Scientist: The site on this actinomycete thioredoxin mixes greasy side chains with polar and charged ones. How does a nanobody cover the former without stranding the latter away from water?

The target is: MATLEITTENLQDTIEKNDIVFLDFWADWCPPCRAFGPVFEAASREHPEMVFGKVDTESQPALAAAFKITSIPTLVAFRGGKQVFAQPGALNAQGLGRVIAEVAQ

The starting nanobody, numbered sequentially rather than by an antibody scheme, is: EVQLVESGGGLVQPGGSLRLSCTASGMIHLILEMGWYRQAPGNQRELAATINFFGIIKYADSVKGRFTISRDKNTVYLQMNSLKPEDTAVYYCHLRVILSSDSVPDYWGQGTQVTVSS

Folding the sequences together gives this model.
């Protein structure tokens, strides 16, 4: 599945209705975010049973604050409606694949 | 407009149990935290129990092991067991929410009296 835009209006439903949800906190001015974006999108197509959501920190300041995002990109994962992972920094495909496998087990 | 509906409370003997509930309604995008604070006459309002969006639960030391907080969507429950006279207080539901991309207000209920007396 392609990535989903996450806002204050759809975050709660997204994490409640889907078993595994990844969130990419990003901004357009952020070069590492631009490097991570394609990796995140590729993973979304490899895992259609999971949700890959993008949170634009420029348009979603309340979500950035709520998740205490202090650097971008930051990857967050939810399983069963609960946060189980959070890590700042861009990952390559192998690194993201390891995180996905760990969250799914 | 956000509204809080509190229920439960009342008079019980020491050792008894009560269950409080608080339901939030209105145009809420996301509930960040719900819970109860309590205030006995002449004292400051103090945290009793909270649960946040991330699943983190906090209890006051004085209620740990006796109170259990849980949440189902927009409703939070406080199961109060082994009640003691020092638990006598007004219990206020507290809510922190996201209403829009940049609005994160707090709300307080009107309060529910809990009285533990023989």
């Amino acid at each position: 599945m392609a990535t989903l835009e996450i806002t204050t209006e759809n975050l709660q439903d997204t994490i409640e209705k889907n078993d595994i949800v990844f969130l990419d906190f990003w901004a357009d001015w952020c070069p590492p975010c631009r490097a991570f974006g394609p990796v995140f999108e590729a993973a979304s197509r490899e895992h259609p049973e999971m949700v890959f959501g993008k949170v634009d920190t420029e348009s979603q300041p309340a979500l950035a604050a709520a998740f205490k995002i202090t650097s971008i990109p930051t990857l967050v994962a939810f399983r069963g409606g609960k946060q189980v992972f959070a890590q700042p920094g861009a990952l390559n495909a192998q690194g993201l694949g390891r995180v996905i496998a760990e969250v799914a087990q | 407009e956000v509204q809080l509906v509190e229920s439960g409370g009342g008079l019980v003997q020491p050792g008894g149990s009560l269950r409080l509930s608080c339901t939030a309604s209105g145009m809420i995008h996301l509930i960040l935290e719900m819970g109860w604070y309590r205030q006995a006459p002449g004292n400051q309002r103090e945290l009793a129990a909270t649960i946040n969006f991330f699943g983190i639960i906090k209890y006051a030391d004085s209620v740990k092991g006796r109170f259990t907080i849980s949440r189902d969507k927009n409703t939070v429950y406080l199961q109060m067991n082994s009640l003691k006279p020092e638990d006598t207080a007004v219990y206020y539901c507290h809510l922190r929410v996201i209403l829009s991309s940049d609005s994160v207000p707090d709300y307080w209920g009107q309060g529910t009296q809990v009285t533990v007396s023989s």

Colleague: Every structure and outcome here is a model prediction, and experiments might disagree.

Scientist: Swaps always name binder residues. In the first trial, L32 touches target A66, and F54 touches A66, F67, F78 and Q83. Does L32I+F54L make a better or worse binder?

Colleague: A worse one, as predicted. L54 loses A66, and binder F53 trades target L11, I15 and F78 for A66. The smaller leucine may unsettle its neighbour.

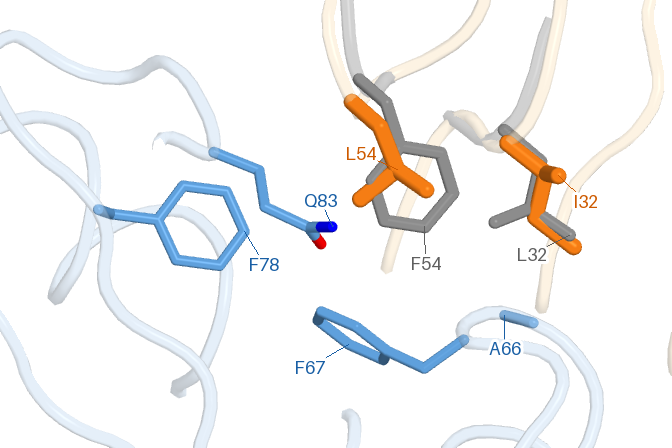
L32I+F54L near target A66, F67, F78 and Q83, with old side chains gray, new ones orange and target residues blue. These views use one predicted model apiece and draw its polar contacts as dashes; the text follows the consensus of the predictions, so the two can differ.

Scientist: I31 grazes target Q12, S101 meets Q60 and hydrogen-bonds to A62's backbone, and F54 is unchanged. Does I31F+F54L+S101T hold the target more firmly?

Colleague: No, far less firmly in the model. No reliable pose emerges, so the cause is unclear.

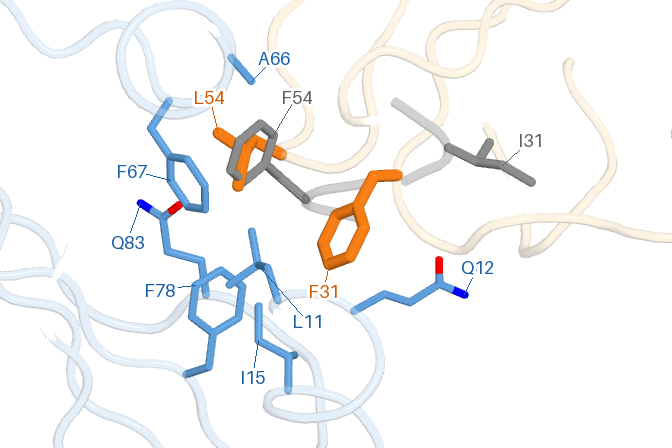
I31F and F54L near target Q12, F67 and F78.

Scientist: L30 contacts target L11, L32 contacts A66, and F53 covers L11, I15, F67 and F78. I claim L30F+L32V+F53M binds better. Agree?

Colleague: Disagree; predicted binding is far worse, with no dependable pose. Flexible methionine may replace F53's flat ring poorly.

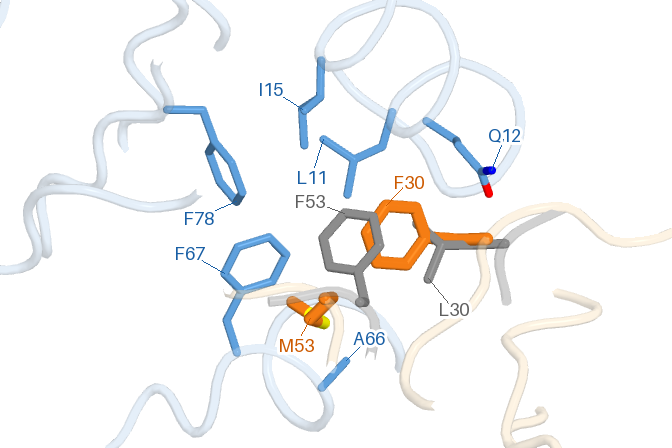
L30F and F53M near target L11, F67 and F78.

Scientist: L30 sits on target L11, F54 spans A66, F67, F78 and Q83, and V97 has no steady contact. What should L30F+F54Q+V97A do to binding?

Colleague: Strengthen it, by prediction, so this becomes the working design. F30 reaches target L11 and Q12, while Q54 hydrogen-bonds to Q83, including backbone to backbone. Binder I31 meets Q12, and framework R71 forms a salt bridge with target E16. F53 trades L11 and I15 for A66, where L32's contact fades. Polar pairing may repay the lost greasy contact, though no swap is isolated.

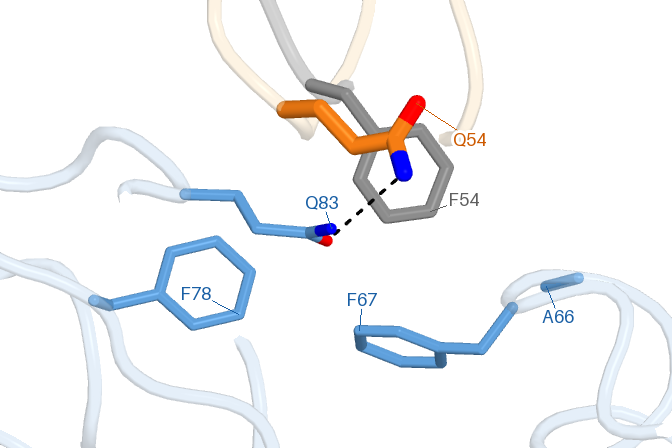
F54Q near target F78 and Q83.

Scientist: H29 hydrogen-bonds to target T8 and touches E9, G55 grazes K82, and I98 rests on T8 and A62. Would H29N+G55S+I98H lose grip?

Colleague: Yes, its modelled grip loosens greatly. S55 bonds to target G81's backbone, but N29 only brushes T8 and E9, H98 loses T8, and F30 trades Q12 for A66. Releasing T8 may be the cost.

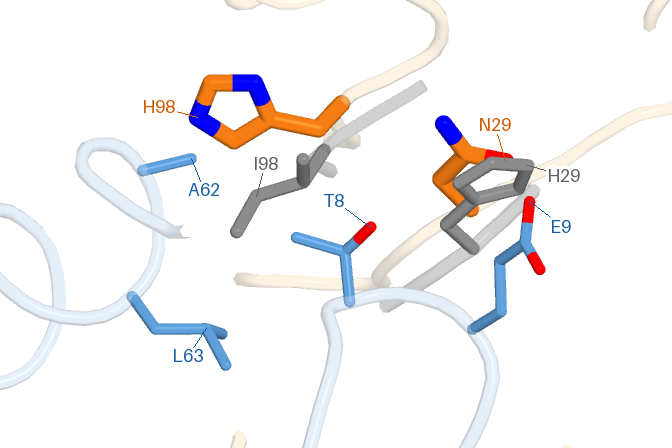
H29N and I98H near target T8, E9 and A62.

Scientist: F30 lies against target L11 and Q12, I31's backbone bonds to Q12, and I98 bridges T8 and A62. Would ordering F30W+I31L+I98L give me a better binder?

Colleague: No, a much worse one is predicted. W30 spreads over target T8, L11, L63 and A66, and L31 keeps its bond, but L98 loses A62 and F53 loses F78. Tryptophan's bulk may displace its neighbours.

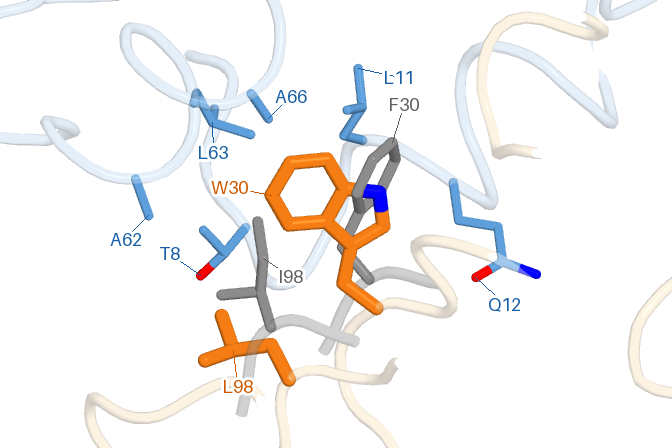
F30W and I98L near target T8, L11 and A62.

Scientist: F30 and I31 share target Q12, and Q54 pairs with Q83. Is F30R+I31V+Q54N better or worse?

Colleague: Far worse, computationally, with no trustworthy pose. Arginine's charge may suit target L11 poorly, and asparagine has less reach than glutamine.

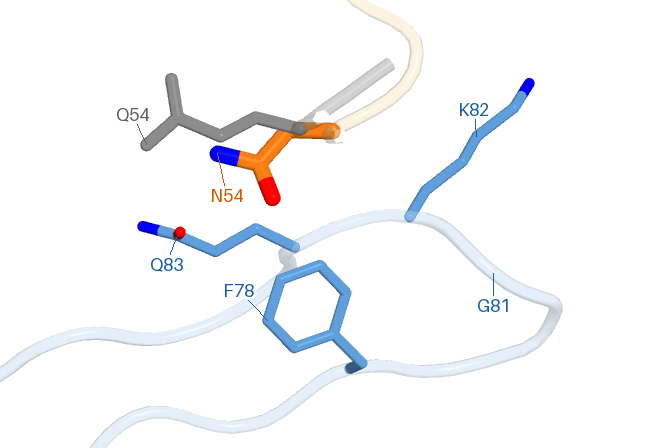
Q54N, overlaid on the earlier pose, near target K82 and Q83.

Scientist: H29 and I98 both touch target T8, and Q54 bonds to Q83. I'm curious whether H29T+Q54S+I98W holds more firmly.

Colleague: Much less firmly, the model suggests, and its placement is uncertain. Serine may fall short of Q83, or tryptophan crowd T8.

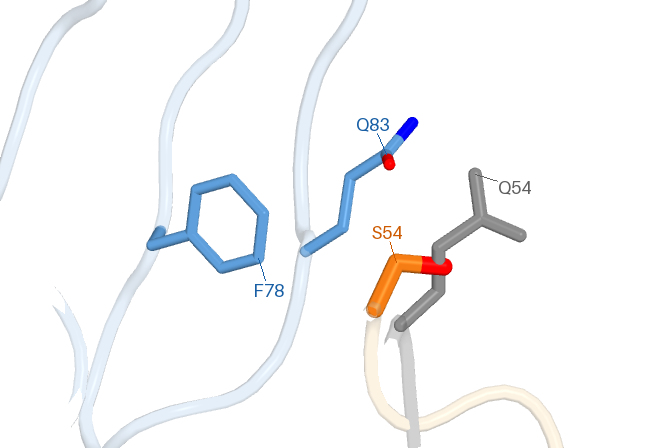
Q54S near target F78 and Q83.

Scientist: F30 meets target L11 and Q12, F53 covers A66, F67 and F78, and I98 meets T8 and A62. My claim is that F30Y+F53L+I98M binds better.

Colleague: I disagree; it is predicted to bind far worse, without a convincing pose. These conservative swaps hint that shape matters alongside greasiness.

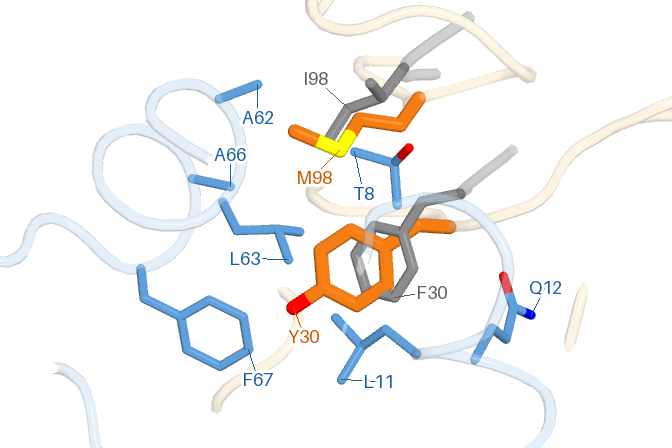
F30Y and I98M near target T8, L11 and A62.

Scientist: F30 and I31 contact target Q12, and G55 skims K82. What do you expect from F30D+I31L+G55E?

Colleague: Probably much weaker binding; no reliable pose is found. Burying aspartate against target L11 would be costly, and acidic D13 and E16 lie nearby.

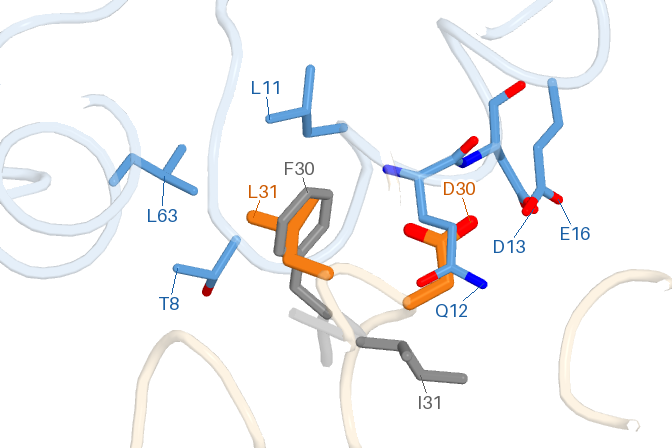
F30D and I31L, overlaid on the earlier pose, near target L11, Q12, D13 and E16.

Scientist: F30 covers target L11 and Q12, while L32 only brushes A66. Would F30N+L32Y lose grip?

Colleague: Yes, its predicted grip loosens sharply, and the pose is doubtful. Small, polar asparagine probably covers L11 poorly.

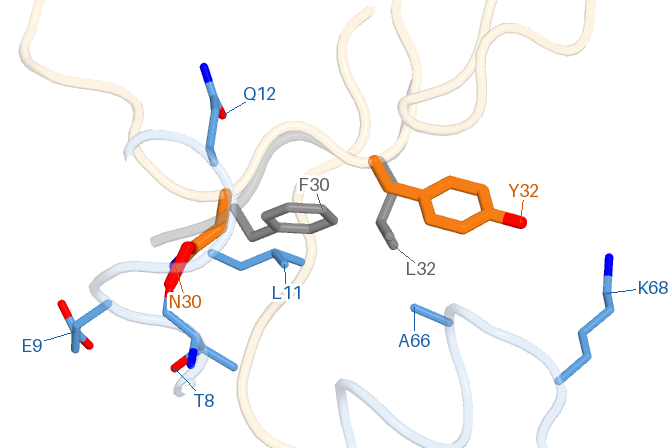
F30N+L32Y near target L11, Q12 and A66.

Scientist: D102 grazes target P61 and A62, and V104 makes no lasting contact. Would ordering D102N+V104T get me a better binder?

Colleague: Yes, a better one by prediction, and it becomes the working design. N102 settles against A62, while T104 makes no steady contact. That small change leaves the gain largely unexplained.

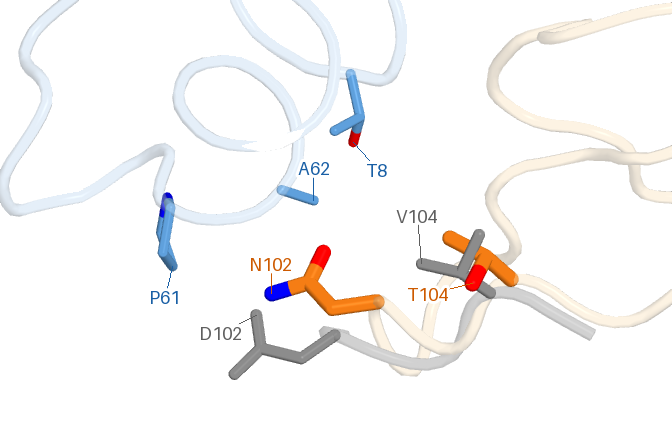
D102N+V104T near target P61 and A62.

Scientist: F30 rests on target L11 and Q12, and G55 skims K82. How do you assess F30W+G55N?

Colleague: As a far worse binder in the model. W30 adds target I15, but the pose shifts. Binder L32 and S101 regain their starting contacts, while F53 loses F78, and I31 and Q54 lose their backbone bonds to Q12 and Q83. Again, the larger ring may pry other contacts loose.

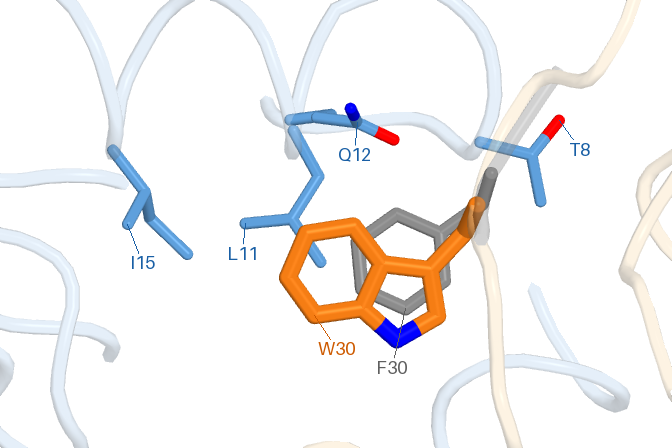
F30W near target L11, Q12 and I15.

Scientist: H29 bonds to target T8, F30 covers L11, and Q54 pairs with Q83. Does H29R+F30H+Q54Y hold more firmly?

Colleague: No, far less firmly, as computed, with no credible pose. Three contact points change together, so blame is uncertain.

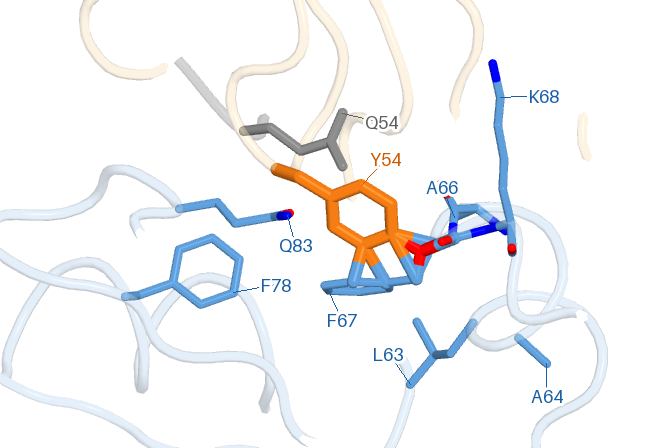
Q54Y near target F67, F78 and Q83.

Scientist: H29 meets target T8 and E9, F30 meets L11 and Q12, and L32 grazes A66. Suppose I claim H29L+F30I+L32R binds better?

Colleague: I disagree; modelled binding is far worse. L29 keeps touching, but its side chain cannot hydrogen-bond to T8. I30 trades Q12 for T8, R32 merely grazes A66, and N102 leaves A62. The missing bond and ring plausibly both matter.

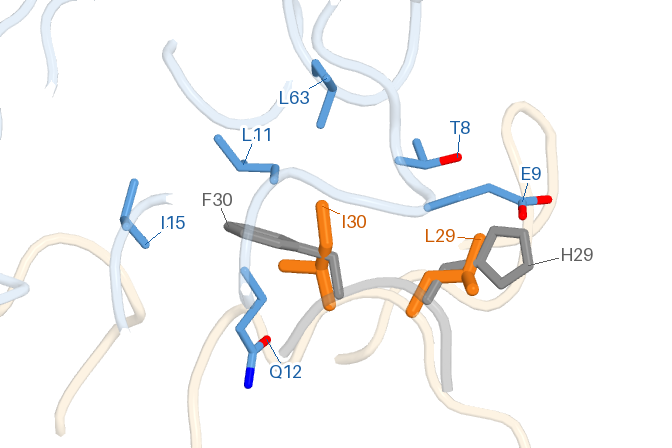
H29L and F30I near target T8, L11 and Q12.

Scientist: I31 bonds to target Q12, and F53 lies across A66, F67 and F78. What would I31L+F53W do to binding?

Colleague: Probably weaken it greatly, with no dependable pose. Leucine can keep that backbone bond, as seen earlier, so tryptophan's bulk is a suspect.

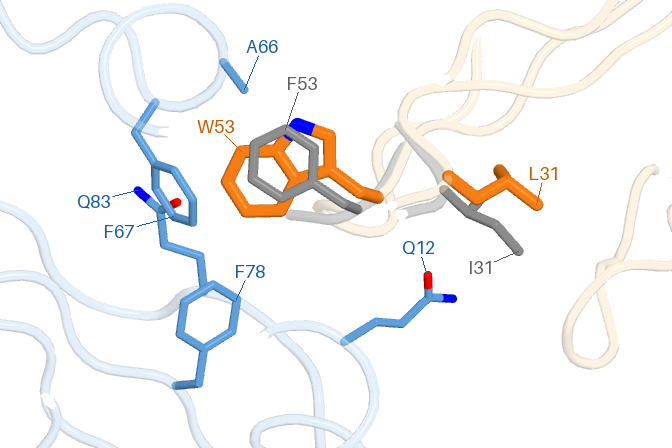
I31L+F53W near target Q12, F67 and F78.

Scientist: F30 covers target L11 and Q12, and F53 covers A66, F67 and F78. Would F30L+F53L lose grip?

Colleague: Yes, a great deal, by prediction. L30 keeps both partners, but L53 retains only F67. Q54 gains F67 and a bond to A66's backbone but loses one to Q83, while H29's bond and N102's contact disappear. Leucine seems too small to replace F53.

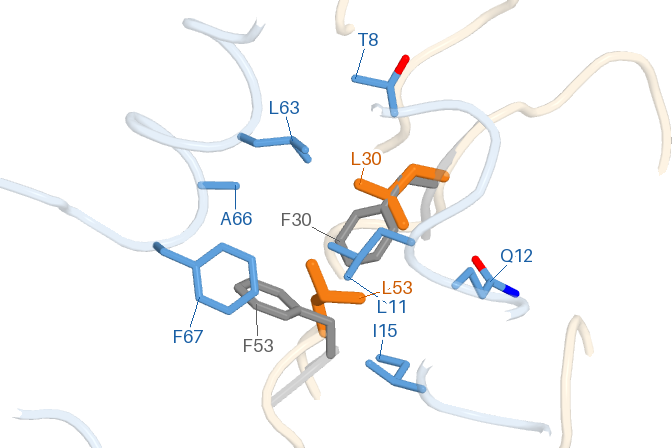
F30L+F53L near target L11, A66 and F67.

Scientist: H29 bonds to target T8 and touches E9, while K58 and S101 now lack steady contacts. Would ordering H29N+K58N+S101D give me a better binder?

Colleague: Yes, the prediction is better, making this the working design. N29 keeps the T8 bond but drops E9; N58 and D101 make no steady contact. Contacts don't explain the gain, but H29N's earlier failure may lie with its companion swaps.

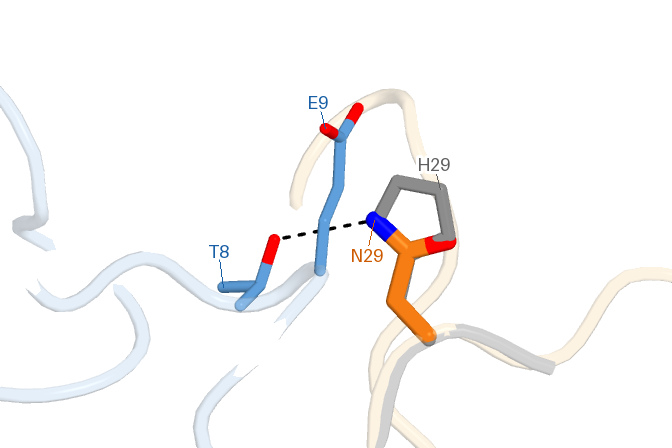
H29N near target T8 and E9.

Scientist: N102 touches target A62, while I56 and R96 have no steady partners. Is I56T+R96E+N102D better or worse?

Colleague: Neither; predicted binding stays comparable, so the working design stands. D102 still touches A62, N29 picks up E9, and T56 and E96 remain uninvolved. Position 102 apparently accepts either amide or acid here.

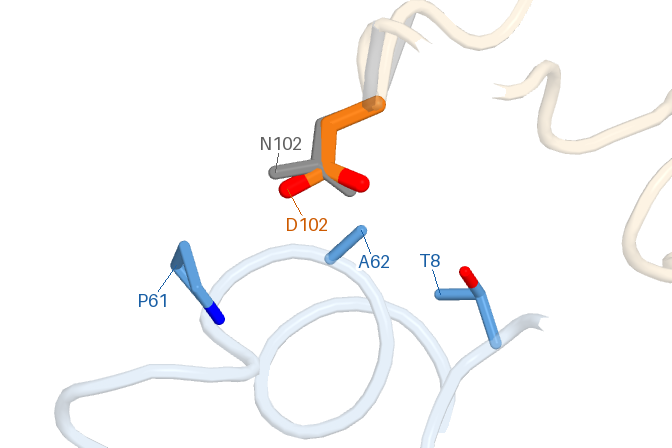
N102D near target P61 and A62.

Scientist: Which design comes out best, and what does this target want?

Colleague: The best, predicted with a confident interface to bind far better than the start, combines L30F+F54Q+V97A, D102N+V104T and H29N+K58N+S101D: EVQLVESGGGLVQPGGSLRLSCTASGMINFILEMGWYRQAPGNQRELAATINFQGIINYADSVKGRFTISRDKNTVYLQMNSLKPEDTAVYYCHLRAILSDNSTPDYWGQGTQVTVSS

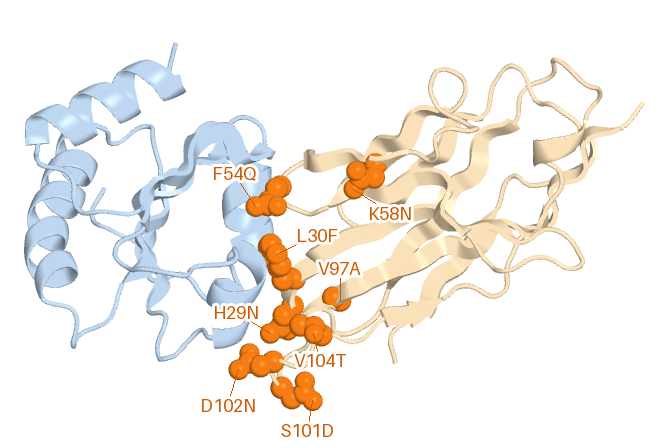
The final complex, with target pale blue, binder pale orange and changed side chains as orange spheres.

Colleague: The predictions favor two phenylalanines: binder F30 on target L11 and Q12, and F53 on A66, F67 and F78. Around them they favor polar partners: N29 bonding to T8, I31's backbone to Q12, Q54 to Q83, and positively charged R71 pairing with E16. Branched, greasy I98 spans T8 and A62, with N102 beside A62.

They argue against larger, smaller or more polar replacements for those rings, and against replacing I31, Q54 or I98. Extra contacts seem no help when they cost existing ones. Since swaps always come in groups, these preferences remain inferences.